# Side-chain requirements of a minibinder against a bacterial glutaredoxin

The target is a glutaredoxin from the Terrabacteria group: MRKEIKREWDFELFFKPDCPFCLKVLNYFKKNDIIKFPSYNIEDVVSGYENQDKLYEVGGKVQVPCMVIDGKAMYESDDIIAYAKENFLEKAKENKAKREENK

The starting design is a minibinder of 94 residues: QHEHSQKYYWAMRQNPEERERLRRAFRELDERVKASGSPEDQAEFDRLKAEIYEFARKHAAEAEKMSEAEAVAFAKKAMRMTLNMVKAMLKKLQ

A model of the two together, with the target as the first chain:
Amino acid sequence: MRKEIKREWDFELFFKPDCPFCLKVLNYFKKNDIIKFPSYNIEDVVSGYENQDKLYEVGGKVQVPCMVIDGKAMYESDDIIAYAKENFLEKAKENKAKREENK
Amino acid sequence: QHEHSQKYYWAMRQNPEERERLRRAFRELDERVKASGSPEDQAEFDRLKAEIYEFARKHAAEAEKMSEAEAVAFAKKAMRMTLNMVKAMLKKLQ
């Protein structure tokens, strides 16, 4: 029986490789233990078309990085980072502590 | 911030059958390459993906110079050409 992988966050992040603004967001998230969230590469050759459609439907344009939280698109990397700094750090610490308990 | 060409992206959306065929073909190819366990097959697939990415980028730039009707036909042809490339590799792995 396959175990479900539990995600820790309700937001989604749309990105593309080799985009400095996307990397800025991803690196900030990794540094602060904001992990285990859905992410969608809009240039993935296999799934990129579907990911672009999802992004267009929620936000009205195919632009990255974009965080979707509570059904609303947030497009600017600095805004995404500021939002995470204000709203995600406490939960990220709690999530990290829970992961360490299972070691 | 990066943005895909909105005209080419929109034009591909006007061709949903071609988009769906291509998406299914890519998923099948990805699954077969993984199942093969062959580093050579993975490297060939990675090269194919890089070629298709550059093909799409160039078509997106060109589509910005077109009318909407021209862009729809242009995107349809481009997706069919891409599908043929993917199917050729799928056939090679049979």
């Amino acid at each position: 029986m396959r175990k479900e992988i539990k995600r820790e966050w309700d937001f989604e992040l749309f990105f593309k490789p080799d985009c400095p603004f996307c990397l800025k967001v991803l690196n900030y998230f990794k540094k602060n233990d904001i992990i285990k969230f859905p992410s969608y590469n809009i240039e993935d050759v296999v799934s990129g078309y579907e990911n672009q459609d999802k992004l267009y439907e929620v936000g009205g344009k195919v632009q990255v990085p974009c965080m979707v939280i509570d059904g609303k698109a947030m497009y600017e990397s600095d805004d995404i980072i500021a939002y995470a700094k204000e709203n995600f750090l406490e939960k990220a610490k709690e999530n990290k502590a829970k992961r360490e308990e299972n070691k | 911030q990066h943005e895909h060409s909105q005209k080419y992206y929109w034009a591909m959306r006007q061709n949903p059958e071609e988009r769906e065929r291509l998406r299914r073909a890519f998923r099948e190819l990805d699954e077969r390459v993984k199942a093969s366990g062959s580093p050579e097959d993975q490297a060939e697939f990675d090269r194919l993906k890089a070629e298709i990415y550059e093909f799409a980028r160039k078509h997106a730039a060109e589509a910005e110079k077109m009318s909407e009707a021209e862009a729809v036909a242009f995107a349809k042809k481009a997706m069919r050409m891409t599908l043929n490339m993917v199917k050729a590799m799928l056939k090679k792995l049979q």

The site on the target combines helix and loop. Helices supply F21 and a face made of Y49, E50, Q52, D53 and Y56. Loops supply K16, P17 and D18, a largely nonpolar stretch containing I42, E43, V45 and V46, the segment from G60 to V64, and E76. All structures, and the effects inferred for each mutation, are computed rather than measured.

## Binder helices 1 and 2

The first design, D30->L, probably impairs recognition of the target, according to the prediction. Neither this variant in binder helix 2 nor the start can be placed reliably on the target, so contacts offer no explanation. The start remains the running best.

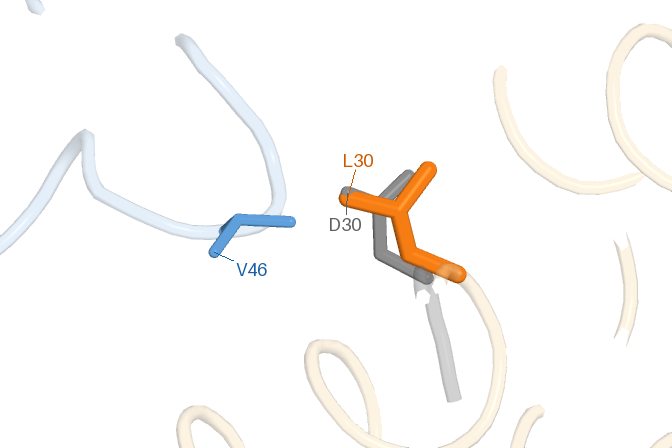
D30->L near target V46, with the old side chain in gray, the new one in orange and target residues in blue. Only one of the repeated predictions is pictured each time, with dashes for its possible hydrogen bonds; the description keeps to bonds found in a majority of the models.

W10->L leaves the predicted hold on the target tighter. The complex now has a defined arrangement, in which the leucine in binder helix 1 rests against target Y56. A compact hydrophobic side chain plausibly fits beside this ring more easily than a bulky indole. The mutation is carried forward.

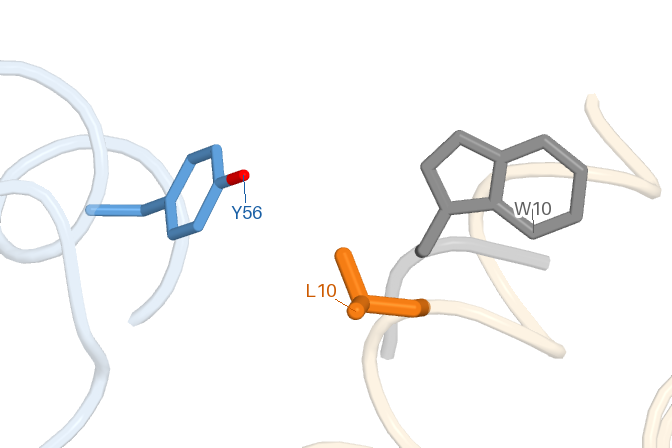
W10->L beside target Y56.

Against the running best, the R19->E variant loses heavily on predicted affinity. The arginine in binder helix 2 lies against target Y49 and forms a salt bridge with target D53, whereas the variant has no dependable placement. Charge reversal probably turns attraction to the aspartate into repulsion.

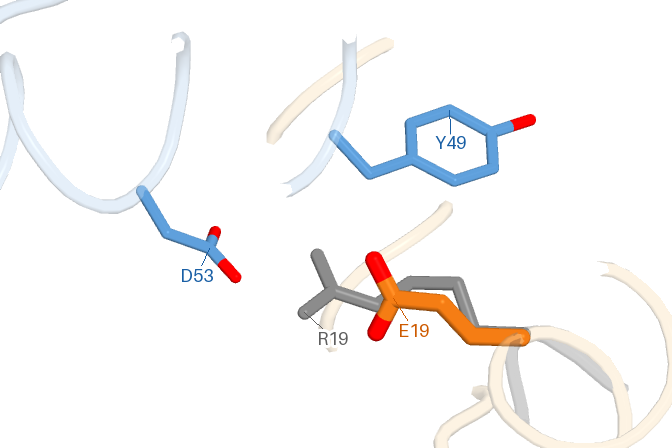
R19->E laid onto the earlier design's pose, with target Y49 and D53.

## The target's helical face and neighbouring loops

Together, R13->K and Y53->V probably enhance recognition greatly, as modelled. In binder helix 1, the lysine only grazes target Y56, on which the arginine rested. In helix 3, the tyrosine's hydrogen bond and close contact with target E43 give way to a valine that lightly meets target E43 and V45. Elsewhere, binder H2 reaches target F21, and binder R57 gains a salt bridge with target D18 and a hydrogen bond to the backbone of target P17. Smaller side chains may let the binder settle differently, but neither mutation can be credited alone. Both are carried forward.

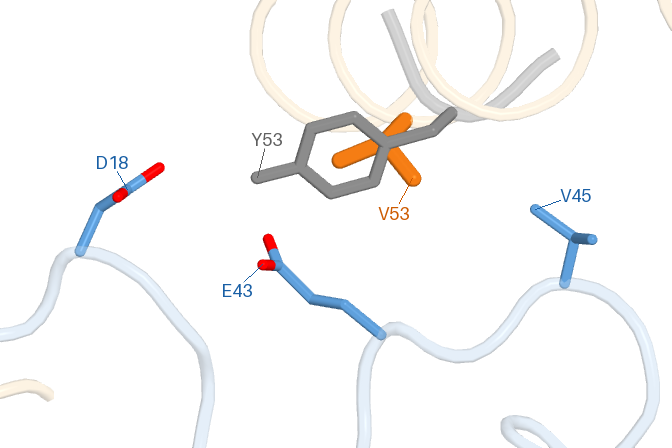
Y53->V with target D18, E43 and V45.

M79->F leaves the computed hold as it was. From binder helix 4, phenylalanine meets target Y49 more fully than methionine does, but to no evident advantage, and M79 stays.

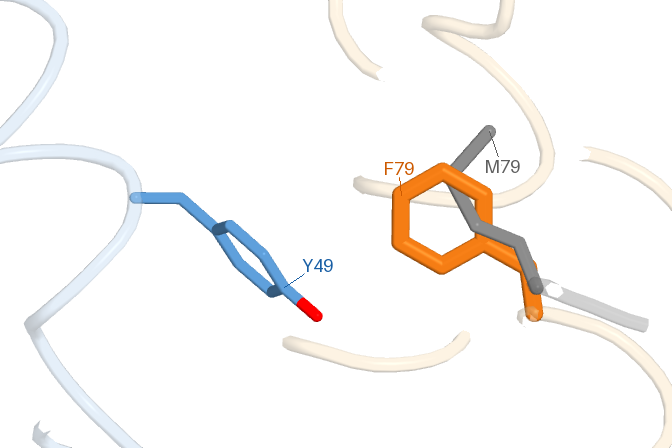
M79->F beside target Y49.

The R19->S variant loses to the running best on predicted affinity. Serine is too short to keep the contacts with target Y49 and D53. Since even a neutral replacement is costly, the arginine appears useful in itself, and the larger penalty for glutamate fits an added repulsion.

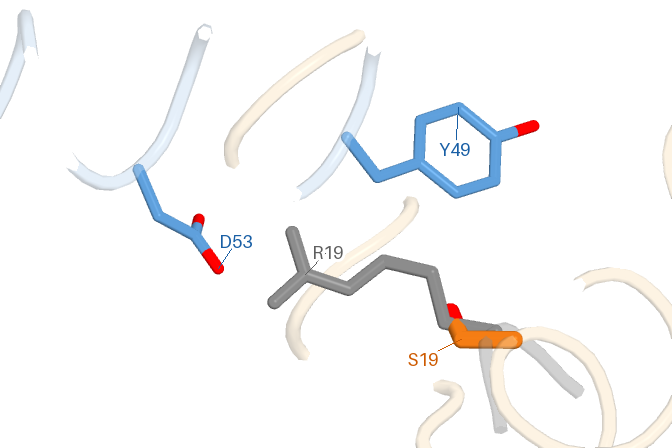
R19->S with target Y49 and D53.

## The binder's amino terminus and the target's loops

Per the prediction, Q6->Y probably impairs recognition. The glutamine in binder helix 1 lies along target K61 and hydrogen-bonds to the backbone of target G60 and V62, while tyrosine merely brushes V62. Binder H2 also loses target C19, and binder H4 its packing against target I42 and V62, suggesting that the rigid ring displaces the neighbouring terminus.

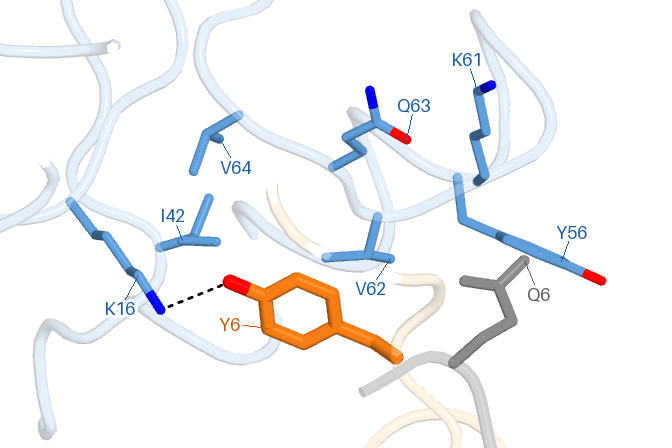
Q6->Y among target residues including Y56, K61, V62 and Q63.

Q1->S leaves the modelled hold unchanged. The binder's terminal glutamine contacts target F21, Q63 and E76 and hydrogen-bonds to target S77. Serine keeps only a faint contact with target F21, and binder H2 loses target C19. These interactions apparently contribute little, perhaps because a chain end is mobile. Q1 is retained.

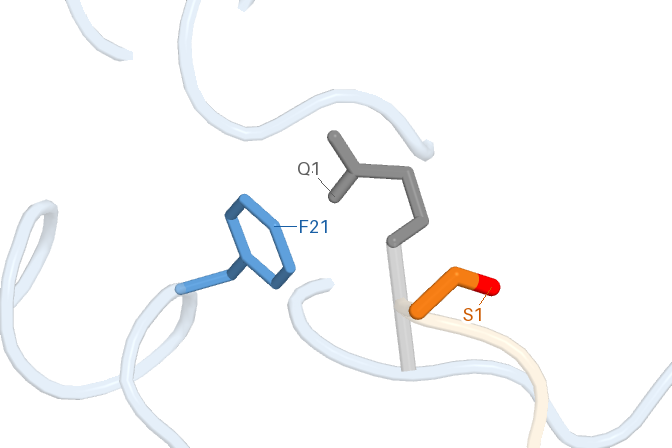
Q1->S near target F21, with the old binder laid onto the new pose.

Against the running best, the K49->W variant loses on expected affinity. The lysine in binder helix 3 rests on target V45, and tryptophan covers both V45 and target D44. Broader contact may fail to compensate for losing a flexible, positive side chain beside a loop bearing acidic residues.

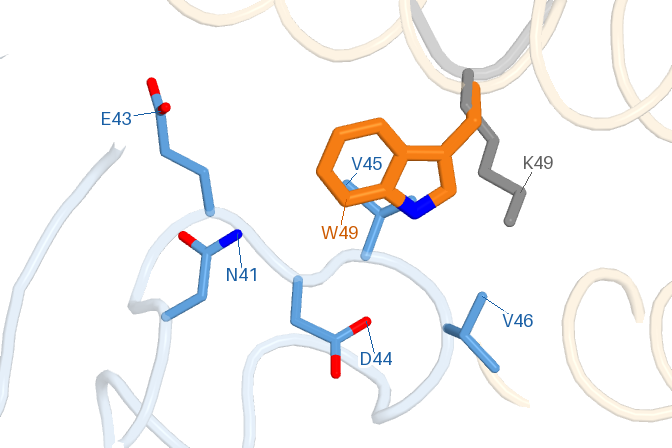
K49->W beside target N41, E43, D44, V45 and V46.

As modelled, Q6->E probably leaves recognition intact. Glutamate gives up the hydrogen bonds to the target backbone but still lies along target K61. The shape of glutamine therefore seems to matter more than its amide. The running best keeps Q6.

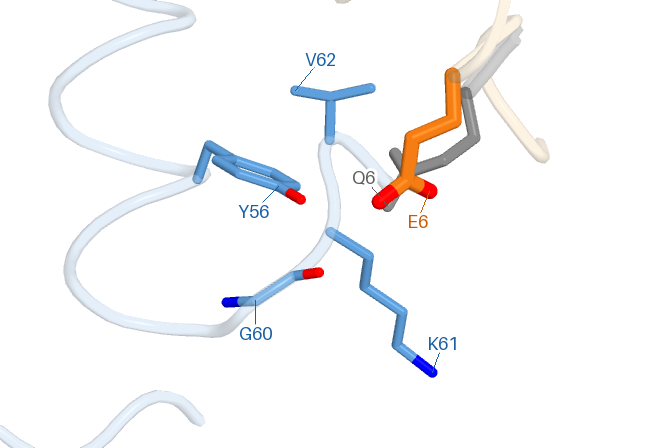
Q6->E with target Y56, G60, K61 and V62.

H4->F leaves the predicted grip as it was. In the binder's terminal loop, phenylalanine loses target I42 but keeps both the contact and the backbone hydrogen bond with target V62, a bond that needs no particular side chain. Binder R57 loses its bond to target P17 and approaches the like-charged target K16, without evident net cost. H4 stays.

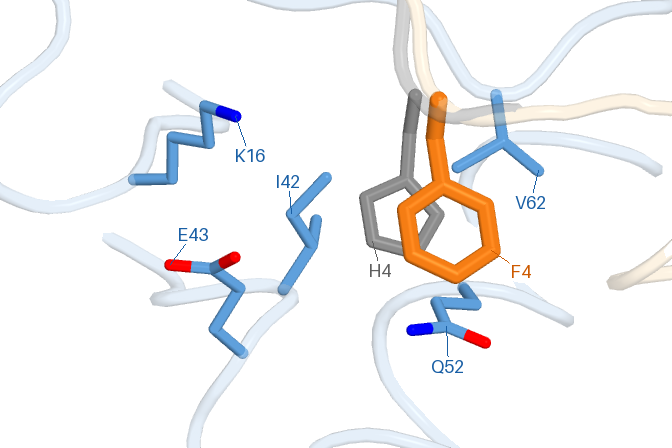
H4->F among target K16, I42, E43, Q52 and V62.

## Around target V45, V46 and V62

The F26->L variant wins over the running best on predicted affinity. Phenylalanine in binder helix 2 spans target V45 and V46, whereas leucine engages only V45. The contacts alone do not explain the gain, although a smaller aliphatic group may sit more comfortably against the branched valines. L26 is carried forward.

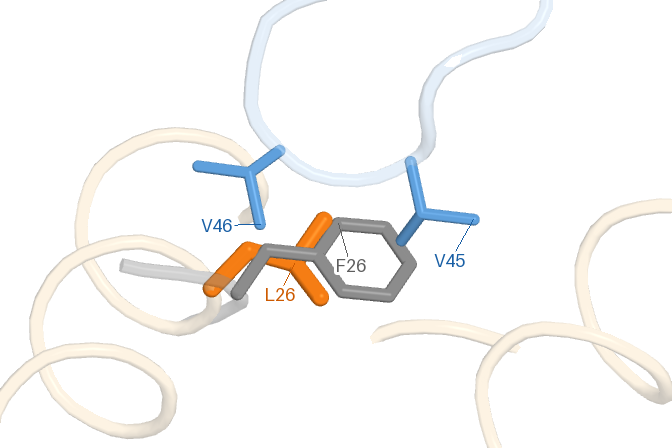
F26->L beside target V45 and V46.

By the computation, E3->N probably preserves recognition. The glutamate in the binder's terminal loop rests against target Q63, while asparagine only skims target K16. Neither the charge nor that contact seems essential, and the mutation is not adopted.

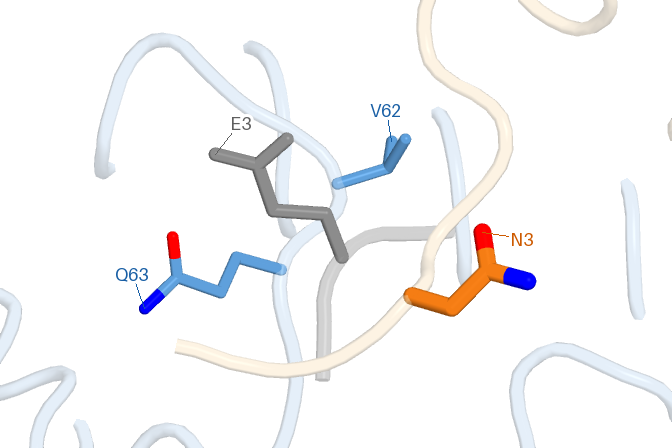
E3->N near target V62 and Q63.

D30->L, now made in the current running best, leaves the predicted hold unchanged. Aspartate contacts target V46, and leucine scarcely reaches it. A hydrophobic residue here thus helps in neither background, and D30 remains.

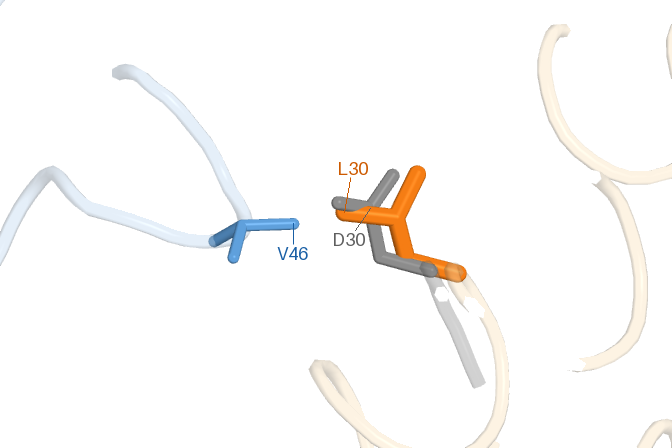
D30->L beside target V46.

The Q6->M variant ties with the running best on computed affinity. Methionine loses the hydrogen bond to the target V62 backbone but lies against target Y56, K61 and V62. Like glutamate, and unlike tyrosine, it is flexible and preserves the K61 contact, which may explain the tolerance. Q6 again stays.

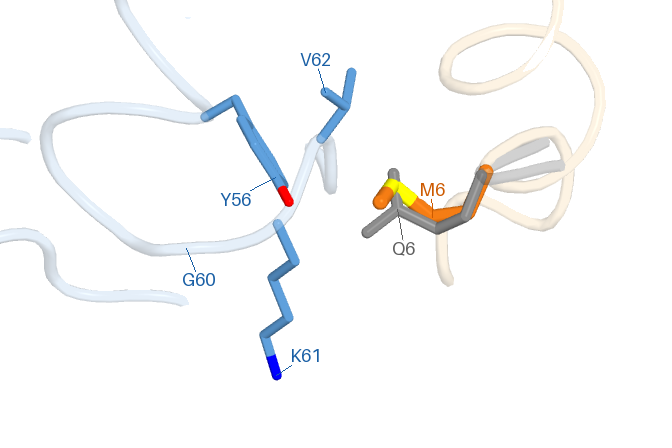
Q6->M with target Y56, G60, K61 and V62.

E3->Q probably leaves recognition intact, according to the prediction. Close contact with target Q63 becomes a glancing one with target V62 and Q63, supporting the view that this position is permissive. E3 is kept.

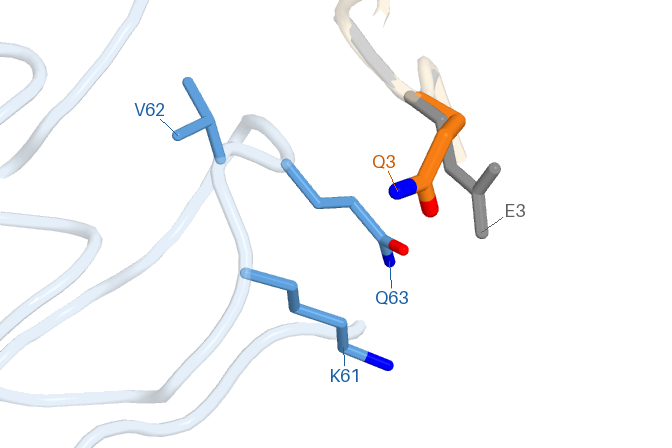
E3->Q near target K61, V62 and Q63.

K49->L leaves the modelled hold far looser than that of the running best. Contact shifts from target V45 to V46, and binder R19 no longer lies against target Y49. Both hydrophobic replacements fare poorly, so the charge or flexibility of lysine may help to position the binder, although no salt bridge is seen.

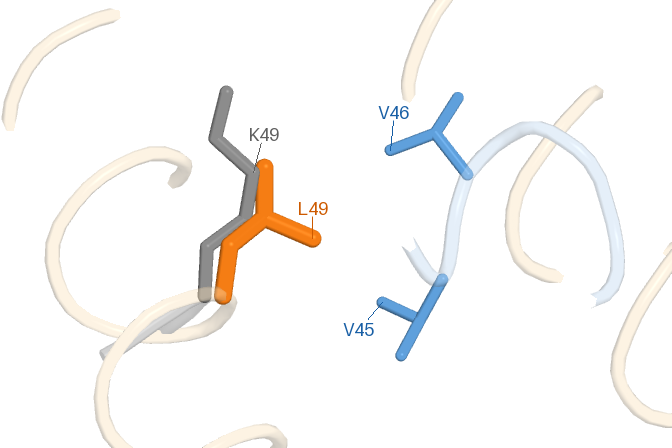
K49->L beside target V45 and V46.

## Around target Q52 and D53

As predicted, K13->Y probably impairs recognition severely. Lysine makes only marginal contact with target D53 and Y56, whereas tyrosine hydrogen-bonds to the first and leans on the second. Binder R19 also gains hydrogen bonds to target Q52 and the Y49 backbone, and binder F45 reaches target V46. However, binder Y9 loses its hydrogen bond to target D53, and binder Q6 loses target K61 and V62. The new ring may compete with Y9 and shift helix 1, at a cost that the added contacts do not repay.

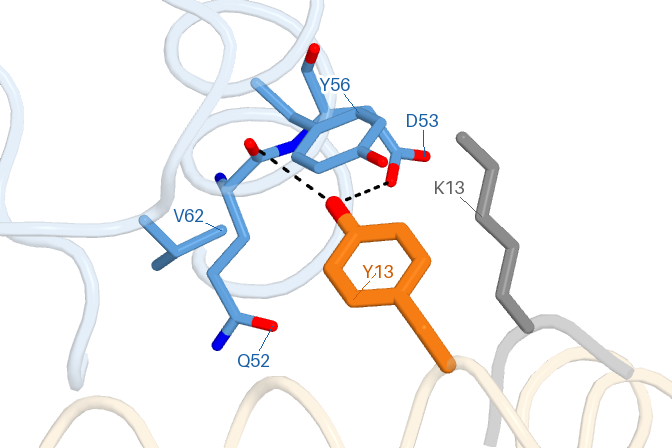
K13->Y with target Q52, D53, Y56 and V62.

The design combining H4->Y and A88->K ties with the running best on predicted affinity. Tyrosine keeps the contacts with target I42 and V62, and a backbone hydrogen bond with V62 replaces the histidine's bond to target Q52. Position 88, in binder helix 4, makes no lasting target contact with either side chain. Neither mutation is retained.

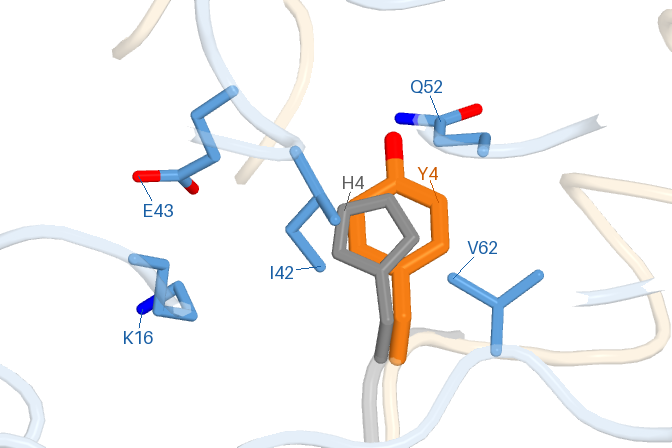
H4->Y among target K16, I42, E43, Q52 and V62.

## The interface as a whole

The best design overall carries W10->L, R13->K, F26->L and Y53->V. It is placed on the target with confidence and is predicted to bind far better than the start.

Its sequence is: QHEHSQKYYLAMKQNPEERERLRRALRELDERVKASGSPEDQAEFDRLKAEIVEFARKHAAEAEKMSEAEAVAFAKKAMRMTLNMVKAMLKKLQ

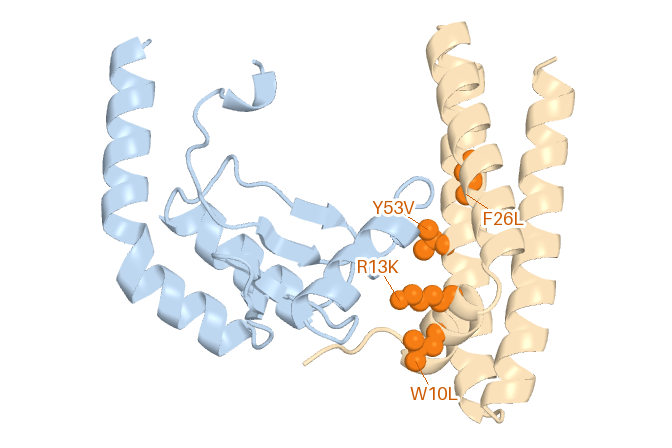
The whole final complex, with the target in pale blue, the binder in pale orange and the side chains that differ from the start as orange spheres.

On the target's helical face, the predictions favor positive charge combined with nonpolar contact. Binder R19 is the clearest case, pairing with target D53 while covering target Y49. In the final model, binder R23 also pairs with target E50, binder M12 and L22 meet target Y49, and binder Y9 hydrogen-bonds to target D53. In the loops, target D18 and E43 pair with binder R57, and target V45 meets binder I52. These supporting positions are untested by mutation.

The predictions further favor leucine over a large ring at binder positions 10 and 26, facing target Y56 and V45, along with lysine at 49, the combination of K13 and V53, and a slender, flexible side chain at 6. Binder positions 1, 3, 4 and 79 tolerate the replacements tried. The changes to avoid are an acidic or short residue at 19, tyrosine at 6 or 13, and a hydrophobic replacement at 49, even where the new side chain adds contacts.